User: How does a minibinder grip a site where exposed hydrophobic side chains lie beside charged ones? The target is a polynucleotide adenylyltransferase from maize.

Target: MSKVKNNSGYHGVTEPISLSGPTEKYLMQTAEVEKYLSDARLDERQDEAILREEVLGKLDQTVKAWIKKATRISGYGEQFVHEANAKIFTFGSYRLGVHGPGADIDTLCVVPRHATRNEYFFRWLHDILAEMPEVSELHPVPDAHVPVLGFKINGVSIDLLYANLAHAVIP

Starting binder: MSKKLTREEKAQIAELIKIFYLRHGDVVEVEVNEDPDSDEAYVEIFLEDGSSYKIYFSDIKEVLRQ

Here is the predicted structure of the unmutated complex.
């Protein structure tokens, strides 16, 4: 699996392709040349997949920390804070394989009932994201029906949708 | 949050995805339907260039696979 870096001819993620001069290339047998080039393409795709997985993992950790912190700031007791959770789902272009280095990862942040859009999402989460050095191009889209925070994490573009599914019945 | 989304939660998500995609400049139409053979709901997104793609609920995946 690419995550474990167990391709023995692979030599880990820090071994970039380095084509020696043309002479060395001509001395290699055809099978060795084909493997060399194939390994280089696999390394590049694995790096992109690893970056995407790391970004999604960081986003997940961020929203989980956010929901507990915001719940505490709102004055809830520690048992309720402990139980507060938020989940990230991916959808759209990420699933269809149309995503590339510049394509947005469309994500859905499913939040508990008490996590309101204005205070929790657009204020507390926004401010947390704004303070993270790996986050750039942060922009809120405060649409009445589909609230979104757009941003980049380590150069990876993300649209994060707010979903408070417990509000299917207006309280 | 359990391991699976309820039917109501899926319907709410589909509506959010529909509205979200209608805001994109290259999207001309979004339909929410169910496949009559599989009963699997999907959102179909139609683009300005005449192409389209579908997002099935089975394609909506939780990060870190809870």
């Amino acid at each position: 699996m690419s995550k474990v870096k167990n391709n023995s001819g692979y030599h880990g993620v820090t071994e970039p392709i380095s084509l020696s001069g043309p002479t060395e290339k001509y001395l290699m047998q055809t099978a060795e040349v084909e493997k060399y080039l194939s390994d280089a393409r696999l390394d590049e795709r694995q790096d992109e997949a690893i970056l995407r997985e790391e970004v999604l993992g960081k986003l997940d950790q961020t929203v989980k920390a956010w929901i507990k912190k915001a719940t505490r700031i709102s004055g809830y007791g520690e048992q309720f804070v402990h139980e507060a959770n938020a989940k990230i789902f991916t959808f759209g272009s990420y699933r269809l394989g149309v995503h590339g280095p510049g394509a947005d990862i469309d994500t859905l942040c499913v939040v508990p009932r008490h996590a309101t859009r204005n205070e929790y999402f657009f204020r507390w989460l926004h401010d947390i994201l704004a303070e993270m050095p790996e986050v750039s191009e942060l922009h809120p889209v405060p649409d009445a029906h589909v609230p979104v925070l757009g941003f980049k994490i380590n150069g990876v573009s993300i649209d994060l949708l707010y979903a408070n599914l417990a509000h299917a019945v207006i309280p | 949050m359990s391991k699976k989304l309820t039917r109501e939660e899926k319907a709410q998500i589909a509506e959010l995805i529909k509205i979200f995609y209608l805001r994109h400049g290259d999207v001309v139409e979004v339909e929410v339907n169910e496949d009559p053979d599989s009963d699997e709901a999907y959102v179909e997104i139609f683009l300005e260039d005449g192409s389209s793609y579908k997002i099935y609920f089975s394609d909506i995946k939780e990060v870190l696979r809870q």

Advisor: It has to cover the greasy surface while leaving polar groups with partners or water. Here the binder's first helix lies across target Phe91, Leu161 and Leu165, and a loop near its C-terminus pairs with a target strand. All structures and binding outcomes here are computed, not measured. Each mutant is built on and compared with the best design so far, and only improvements carry forward.

User: Binder Lys61 forms a backbone-to-backbone hydrogen bond with target Thr90. What does K61Q do?

Advisor: The mutant is predicted to bind worse, with no reliable placement. Glutamine could make the same backbone bond, so that contact doesn't explain the loss.

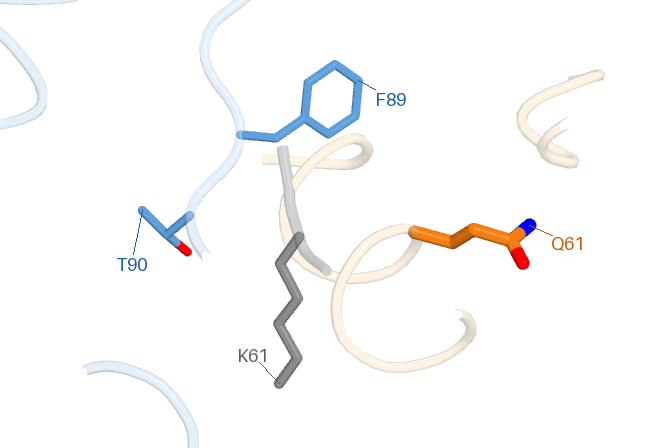
K61Q overlaid on the earlier pose near target Phe89 and Thr90, with the old side chain gray, the new one orange and target residues blue. In every panel, a dashed line is a polar contact in that particular model; the text follows the consensus of the predictions, so the two can differ.

User: And E8F with E9K? Binder Glu8 has no steady contact, while Glu9 rests against target Leu165.

Advisor: Predicted binding is worse, and the pose is uncertain. Removing two negative charges and adding a positive one may matter, but the replacements cannot be judged separately.

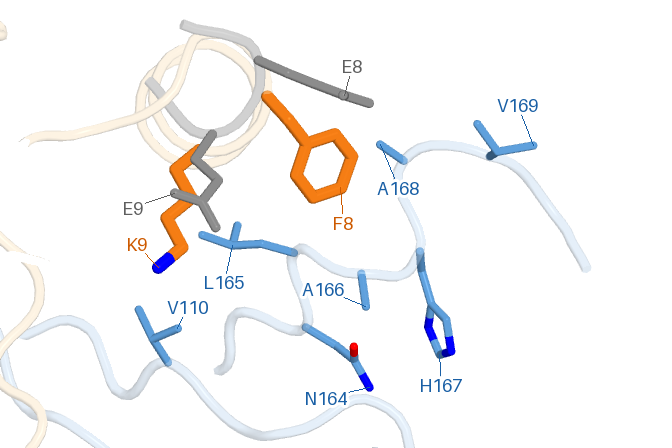
E8F and E9K overlaid on the earlier pose near target Leu165 and His167.

User: Binder Arg23 packs against target Asp143, forms a salt bridge with it, and hydrogen-bonds to the Val146 backbone. What about R23Q?

Advisor: It is predicted to bind about as well, so Arg23 stays. The binder shifts and glutamine meets target Ala144, perhaps offsetting the lost bonds.

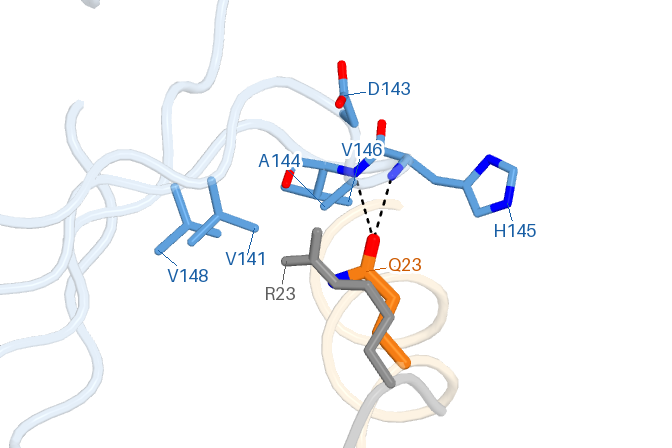
R23Q beside target Asp143, Ala144 and Val146.

User: Binder Leu16 sits against target Ala163. How does L16K fare?

Advisor: This mutant is predicted to bind worse and has no dependable pose. Lysine probably brings a charge into a nonpolar patch, where shedding its water is costly.

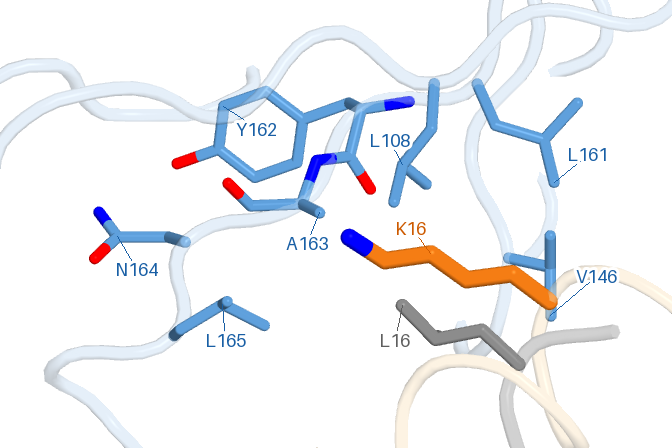
L16K overlaid on the earlier pose near target Leu161 and Ala163.

User: Neither binder Glu8 nor Ile55 steadily touches the target. What happens with E8F and I55L?

Advisor: The pair is predicted to bind worse, with an unresolved pose. Both mutants containing E8F lose ground, but it never appears alone, so the cause stays open.

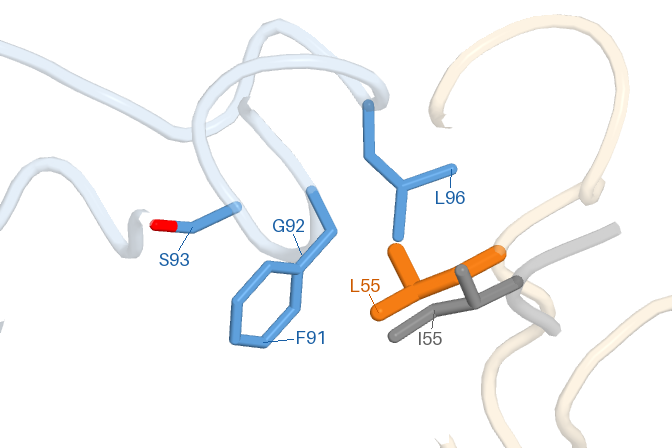
I55L overlaid on the earlier pose near target Phe91 and Gly92.

User: What about D39G with S51T, at binder strand positions that also lack steady contacts?

Advisor: This mutant is predicted to bind better, and both replacements carry forward. Neither new residue engages the target, but the pose shifts and binder Leu5 reaches target Phe89. The benefit may be indirect.

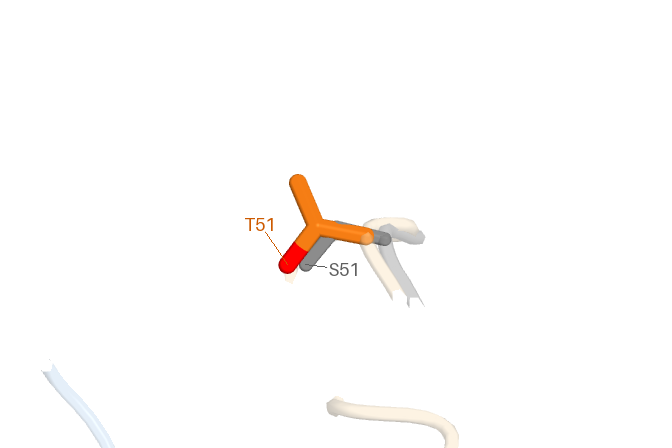
S51T, with no target residue close enough to be drawn.

User: Binder Glu62 lies against target Lys87 and Phe89, and Arg65 grazes target Asp60. What do E62L and R65D do?

Advisor: Together they are predicted to bind worse. Leucine keeps both neighbors, Asp65 has no steady partner, and the binder shifts, parting its Gln12 from target Ala166. Both replacements plausibly spoil charge matching with the target.

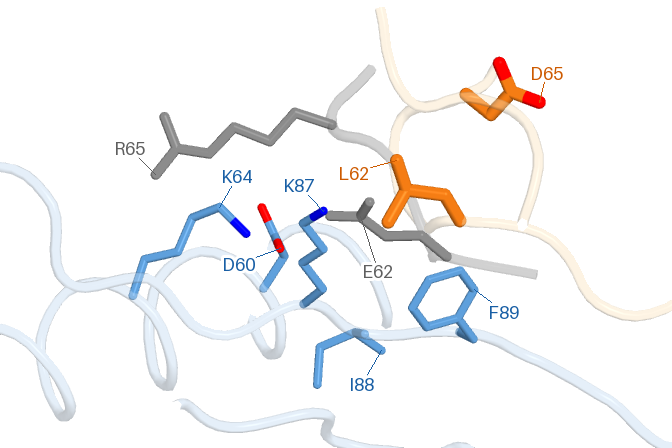
E62L and R65D near target Asp60, Lys87 and Phe89.

User: Binder Phe20 nestles among target Phe91, Asp106, Val148, Asp159 and Leu161, while His24 has no steady contact. How about F20Y with H24K?

Advisor: The result is predicted to bind better and becomes the best design so far. Tyrosine keeps the ring's packing and hydrogen-bonds to both aspartates, while Lys24 brushes Asp106. The hydroxyl seems well suited to this partly acidic pocket, though lysine's charge may also contribute.

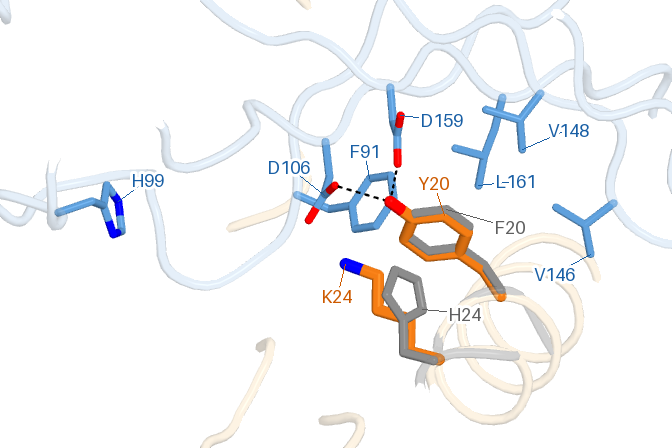
F20Y and H24K near target Phe91, Asp106 and Asp159.

User: Suppose K61R comes with E62L, changing the binder residue bonded to target Thr90 and the one against Lys87 and Phe89?

Advisor: That mutant is predicted to bind far worse. The pose moves, the backbone bond disappears, and both new residues only skim the target strand. Disrupted strand pairing is a likely cause, though neither replacement is isolated.

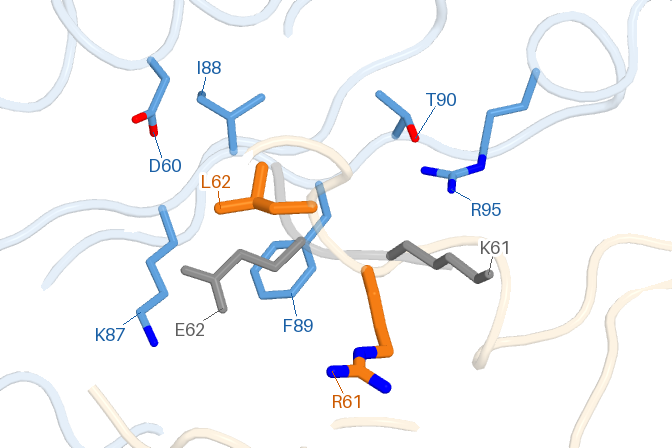
K61R and E62L beside target Lys87, Phe89 and Thr90.

User: And L16A with Y20R? Binder Leu16 touches target Ala163, and Tyr20 fills the pocket between Phe91 and the aspartates.

Advisor: Predicted binding is far worse, without a trustworthy pose. Arginine could pair with an aspartate, but losing the ring and shortening leucine together probably removes too much hydrophobic packing.

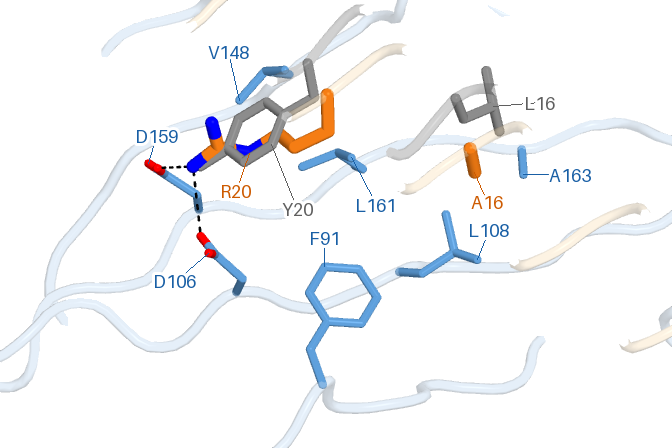
L16A and Y20R near target Phe91, Asp106, Asp159 and Ala163.

User: What about L16I with L47Y? Binder Leu16 still meets target Ala163, and Leu47 has no steady contact.

Advisor: This pair is predicted to bind better, so both are kept. Isoleucine touches target Val146 as well as Ala163, suggesting that its branched shape fits more snugly. Tyr47 stays off the interface but could help through the fold.

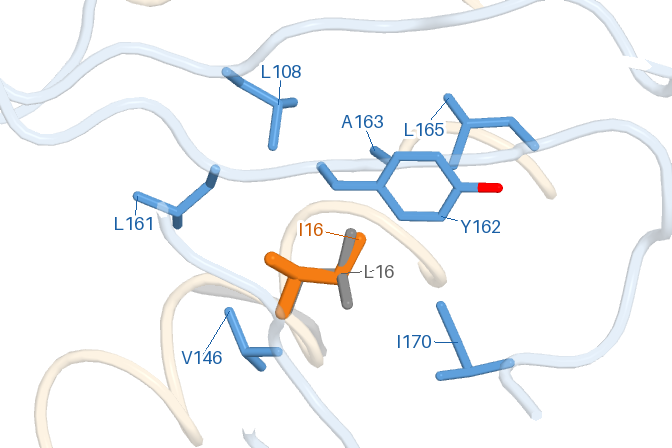
L16I near target Val146 and Ala163.

User: Binder Tyr21 now lies on target Phe91 and hydrogen-bonds to Asp106, while Gln66 has no steady partner. What follows from Y21R and Q66S?

Advisor: The mutant is predicted to bind far worse, and its placement is uncertain. Losing the aromatic contact with Phe91 seems the likelier cause, although Q66S cannot be excluded.

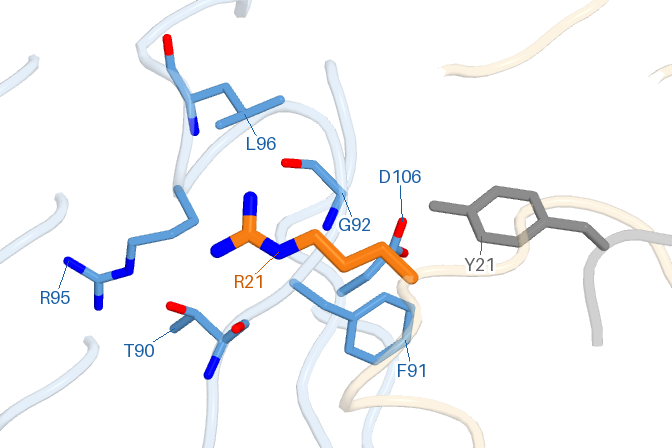
Y21R overlaid on the earlier pose near target Phe91 and Asp106.

User: Binder Val63 contacts target Leu56, Asp60 and Ile88, and pairs with the Ile88 backbone. What does V63G do?

Advisor: It is predicted to bind worse. Glycine retains the backbone bond but loses the packing, so valine's hydrophobic bulk, and perhaps its stiffness, appear to matter.

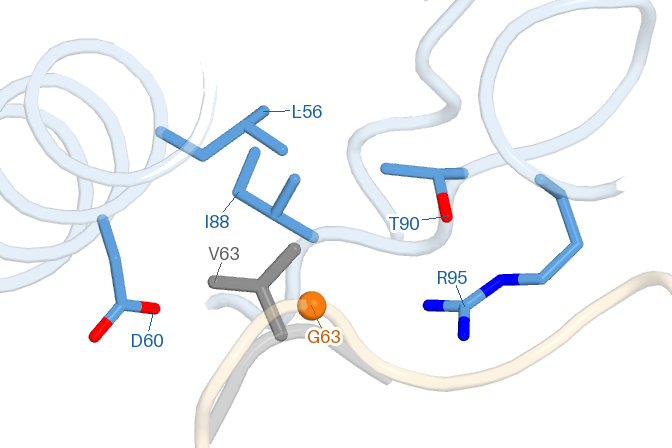
V63G near target Leu56, Asp60 and Ile88.

User: How about A11G with D59R? Binder Ala11 has no steady contact, and Asp59 just brushes target Thr90.

Advisor: These are predicted to bind worse, with contacts essentially unchanged. Glycine may loosen the helix, or arginine may be repelled by nearby target Arg95.

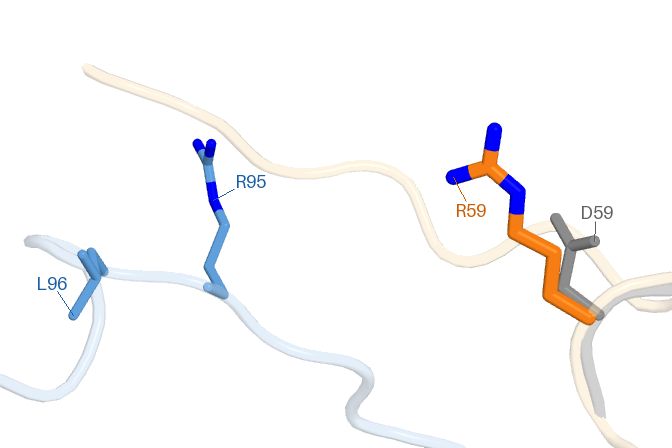
D59R near target Arg95 and Leu96.

User: And E15L with D59Y, where binder Glu15 lacks a steady partner and Asp59 again grazes target Thr90?

Advisor: Predicted binding is worse. Leu15 finds no partner and Tyr59 only grazes Thr90. Binder Glu9 gains a hydrogen bond to target His167, and Glu62 a salt bridge to target Lys87, so the contacts don't explain the decline.

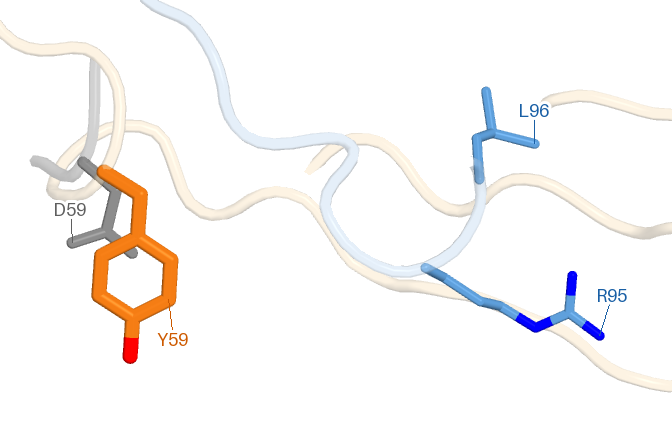
D59Y near target Arg95 and Leu96.

User: What does E62W do to the binder residue lying against target Lys87 and Phe89?

Advisor: With tryptophan, the design is predicted to bind worse. The ring contacts target Ile88 instead. As with the leucine mutants, losing the negative charge beside Lys87 may be the cost.

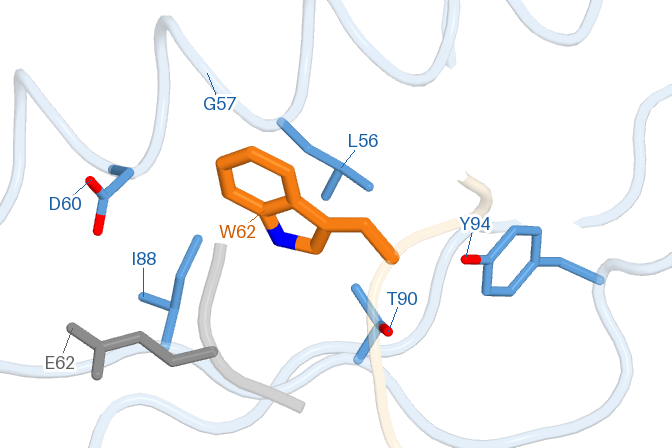
E62W near target Leu56 and Ile88, with the old binder overlaid on the new pose.

User: Binder Lys3 makes only glancing contact with target Lys87. What about K3L?

Advisor: This mutant is predicted to bind better and becomes the best design so far. Leucine settles against target Lys87, Phe89 and Val110, probably replacing like-charge repulsion with hydrophobic packing. Binder Glu9 now packs against and hydrogen-bonds to target His167, and Glu62 forms a salt bridge with Lys87, though Val63 leaves target Asp60.

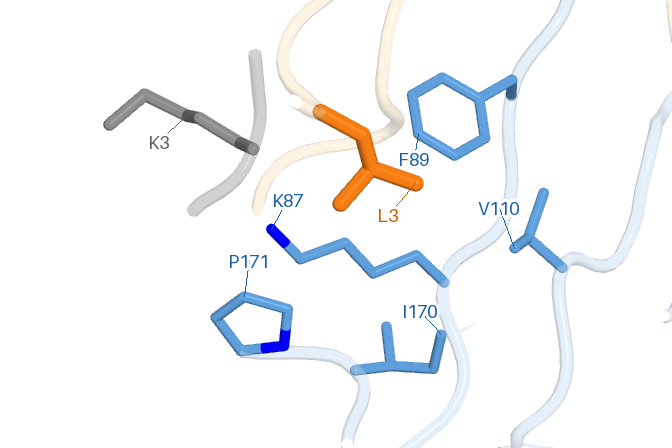
K3L beside target Lys87, Phe89 and Val110.

User: Binder Tyr53 rests on target Gly92. How does Y53Q compare?

Advisor: It is predicted to bind worse. Glutamine merely brushes target Arg95, although binder Gln12 gains a hydrogen bond to the backbone of target Ala166. A flat ring probably covers the exposed backbone at glycine better.

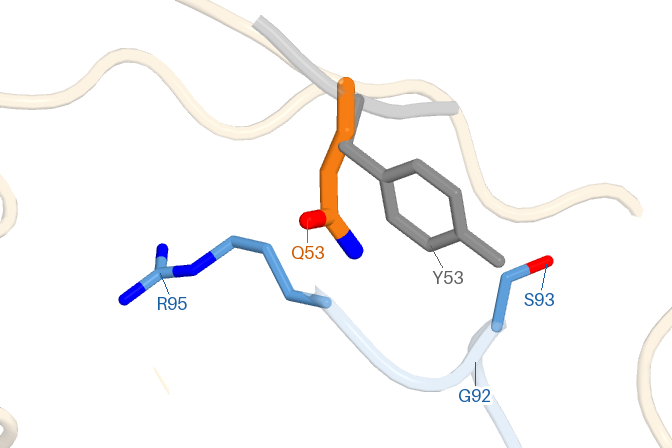
Y53Q near target Gly92 and Arg95.

User: What does R23Q do in this background, where binder Arg23 still engages target Asp143 and the Val146 backbone?

Advisor: Here it is predicted to bind worse. Glutamine hydrogen-bonds to the backbone of target His145 and Val146 but loses Asp143. The pose shifts, bringing binder Tyr20 against target Val146 and Val148, and Val63 against target Asp60. Since this replacement was neutral earlier, the salt bridge's value seems to depend on the surrounding interface.

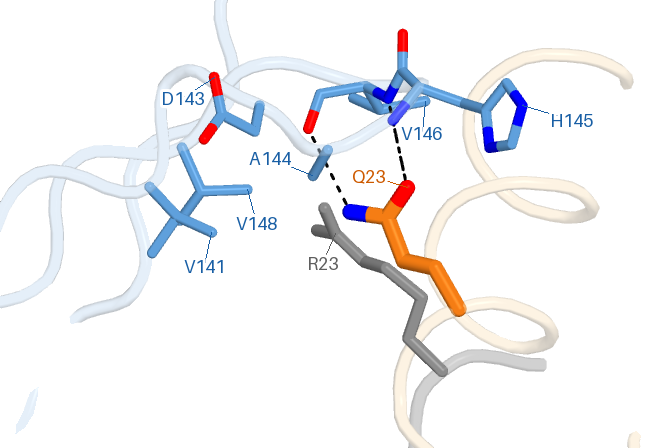
R23Q near target Asp143, His145 and Val146.

User: Which design is best overall, and what does this target want?

Advisor: The best carries K3L, L16I, F20Y, H24K, D39G, L47Y and S51T. It is predicted to bind far better than the starting binder, with a confidently modelled interface.

Final binder: MSLKLTREEKAQIAEIIKIYYLRKGDVVEVEVNEDPDSGEAYVEIFYEDGTSYKIYFSDIKEVLRQ

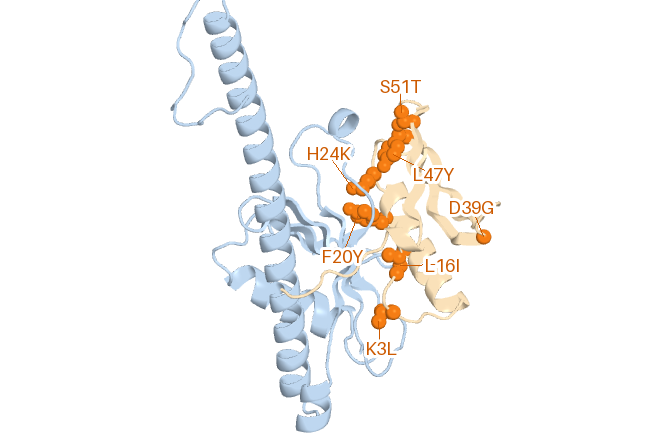
The final complex, with the target pale blue, the binder pale orange and side chains that differ from the start as orange spheres.

The predictions favor a hydrophobic helix face with well-placed polar tips. That means a branched nonpolar residue at binder position 16 against target Val146 and Ala163, and tyrosines at 20 and 21 that cover target Phe91 while bonding to the neighboring aspartates. Much of this evidence comes from paired replacements.

Around that center, they favor binder Leu3 on target Phe89 and Val110, Tyr53 over target Gly92 and, in the improved design, Arg23 at target Asp143. Along the target strand, they favor binder Lys61 and Val63 pairing backbones with Thr90 and Ile88, valine's bulk against Leu56, and Glu62 facing Lys87.

They disfavor positive charges in place of the binder's central hydrophobic residues, stripping the side chain from position 63, and trading Glu62 for a greasy residue.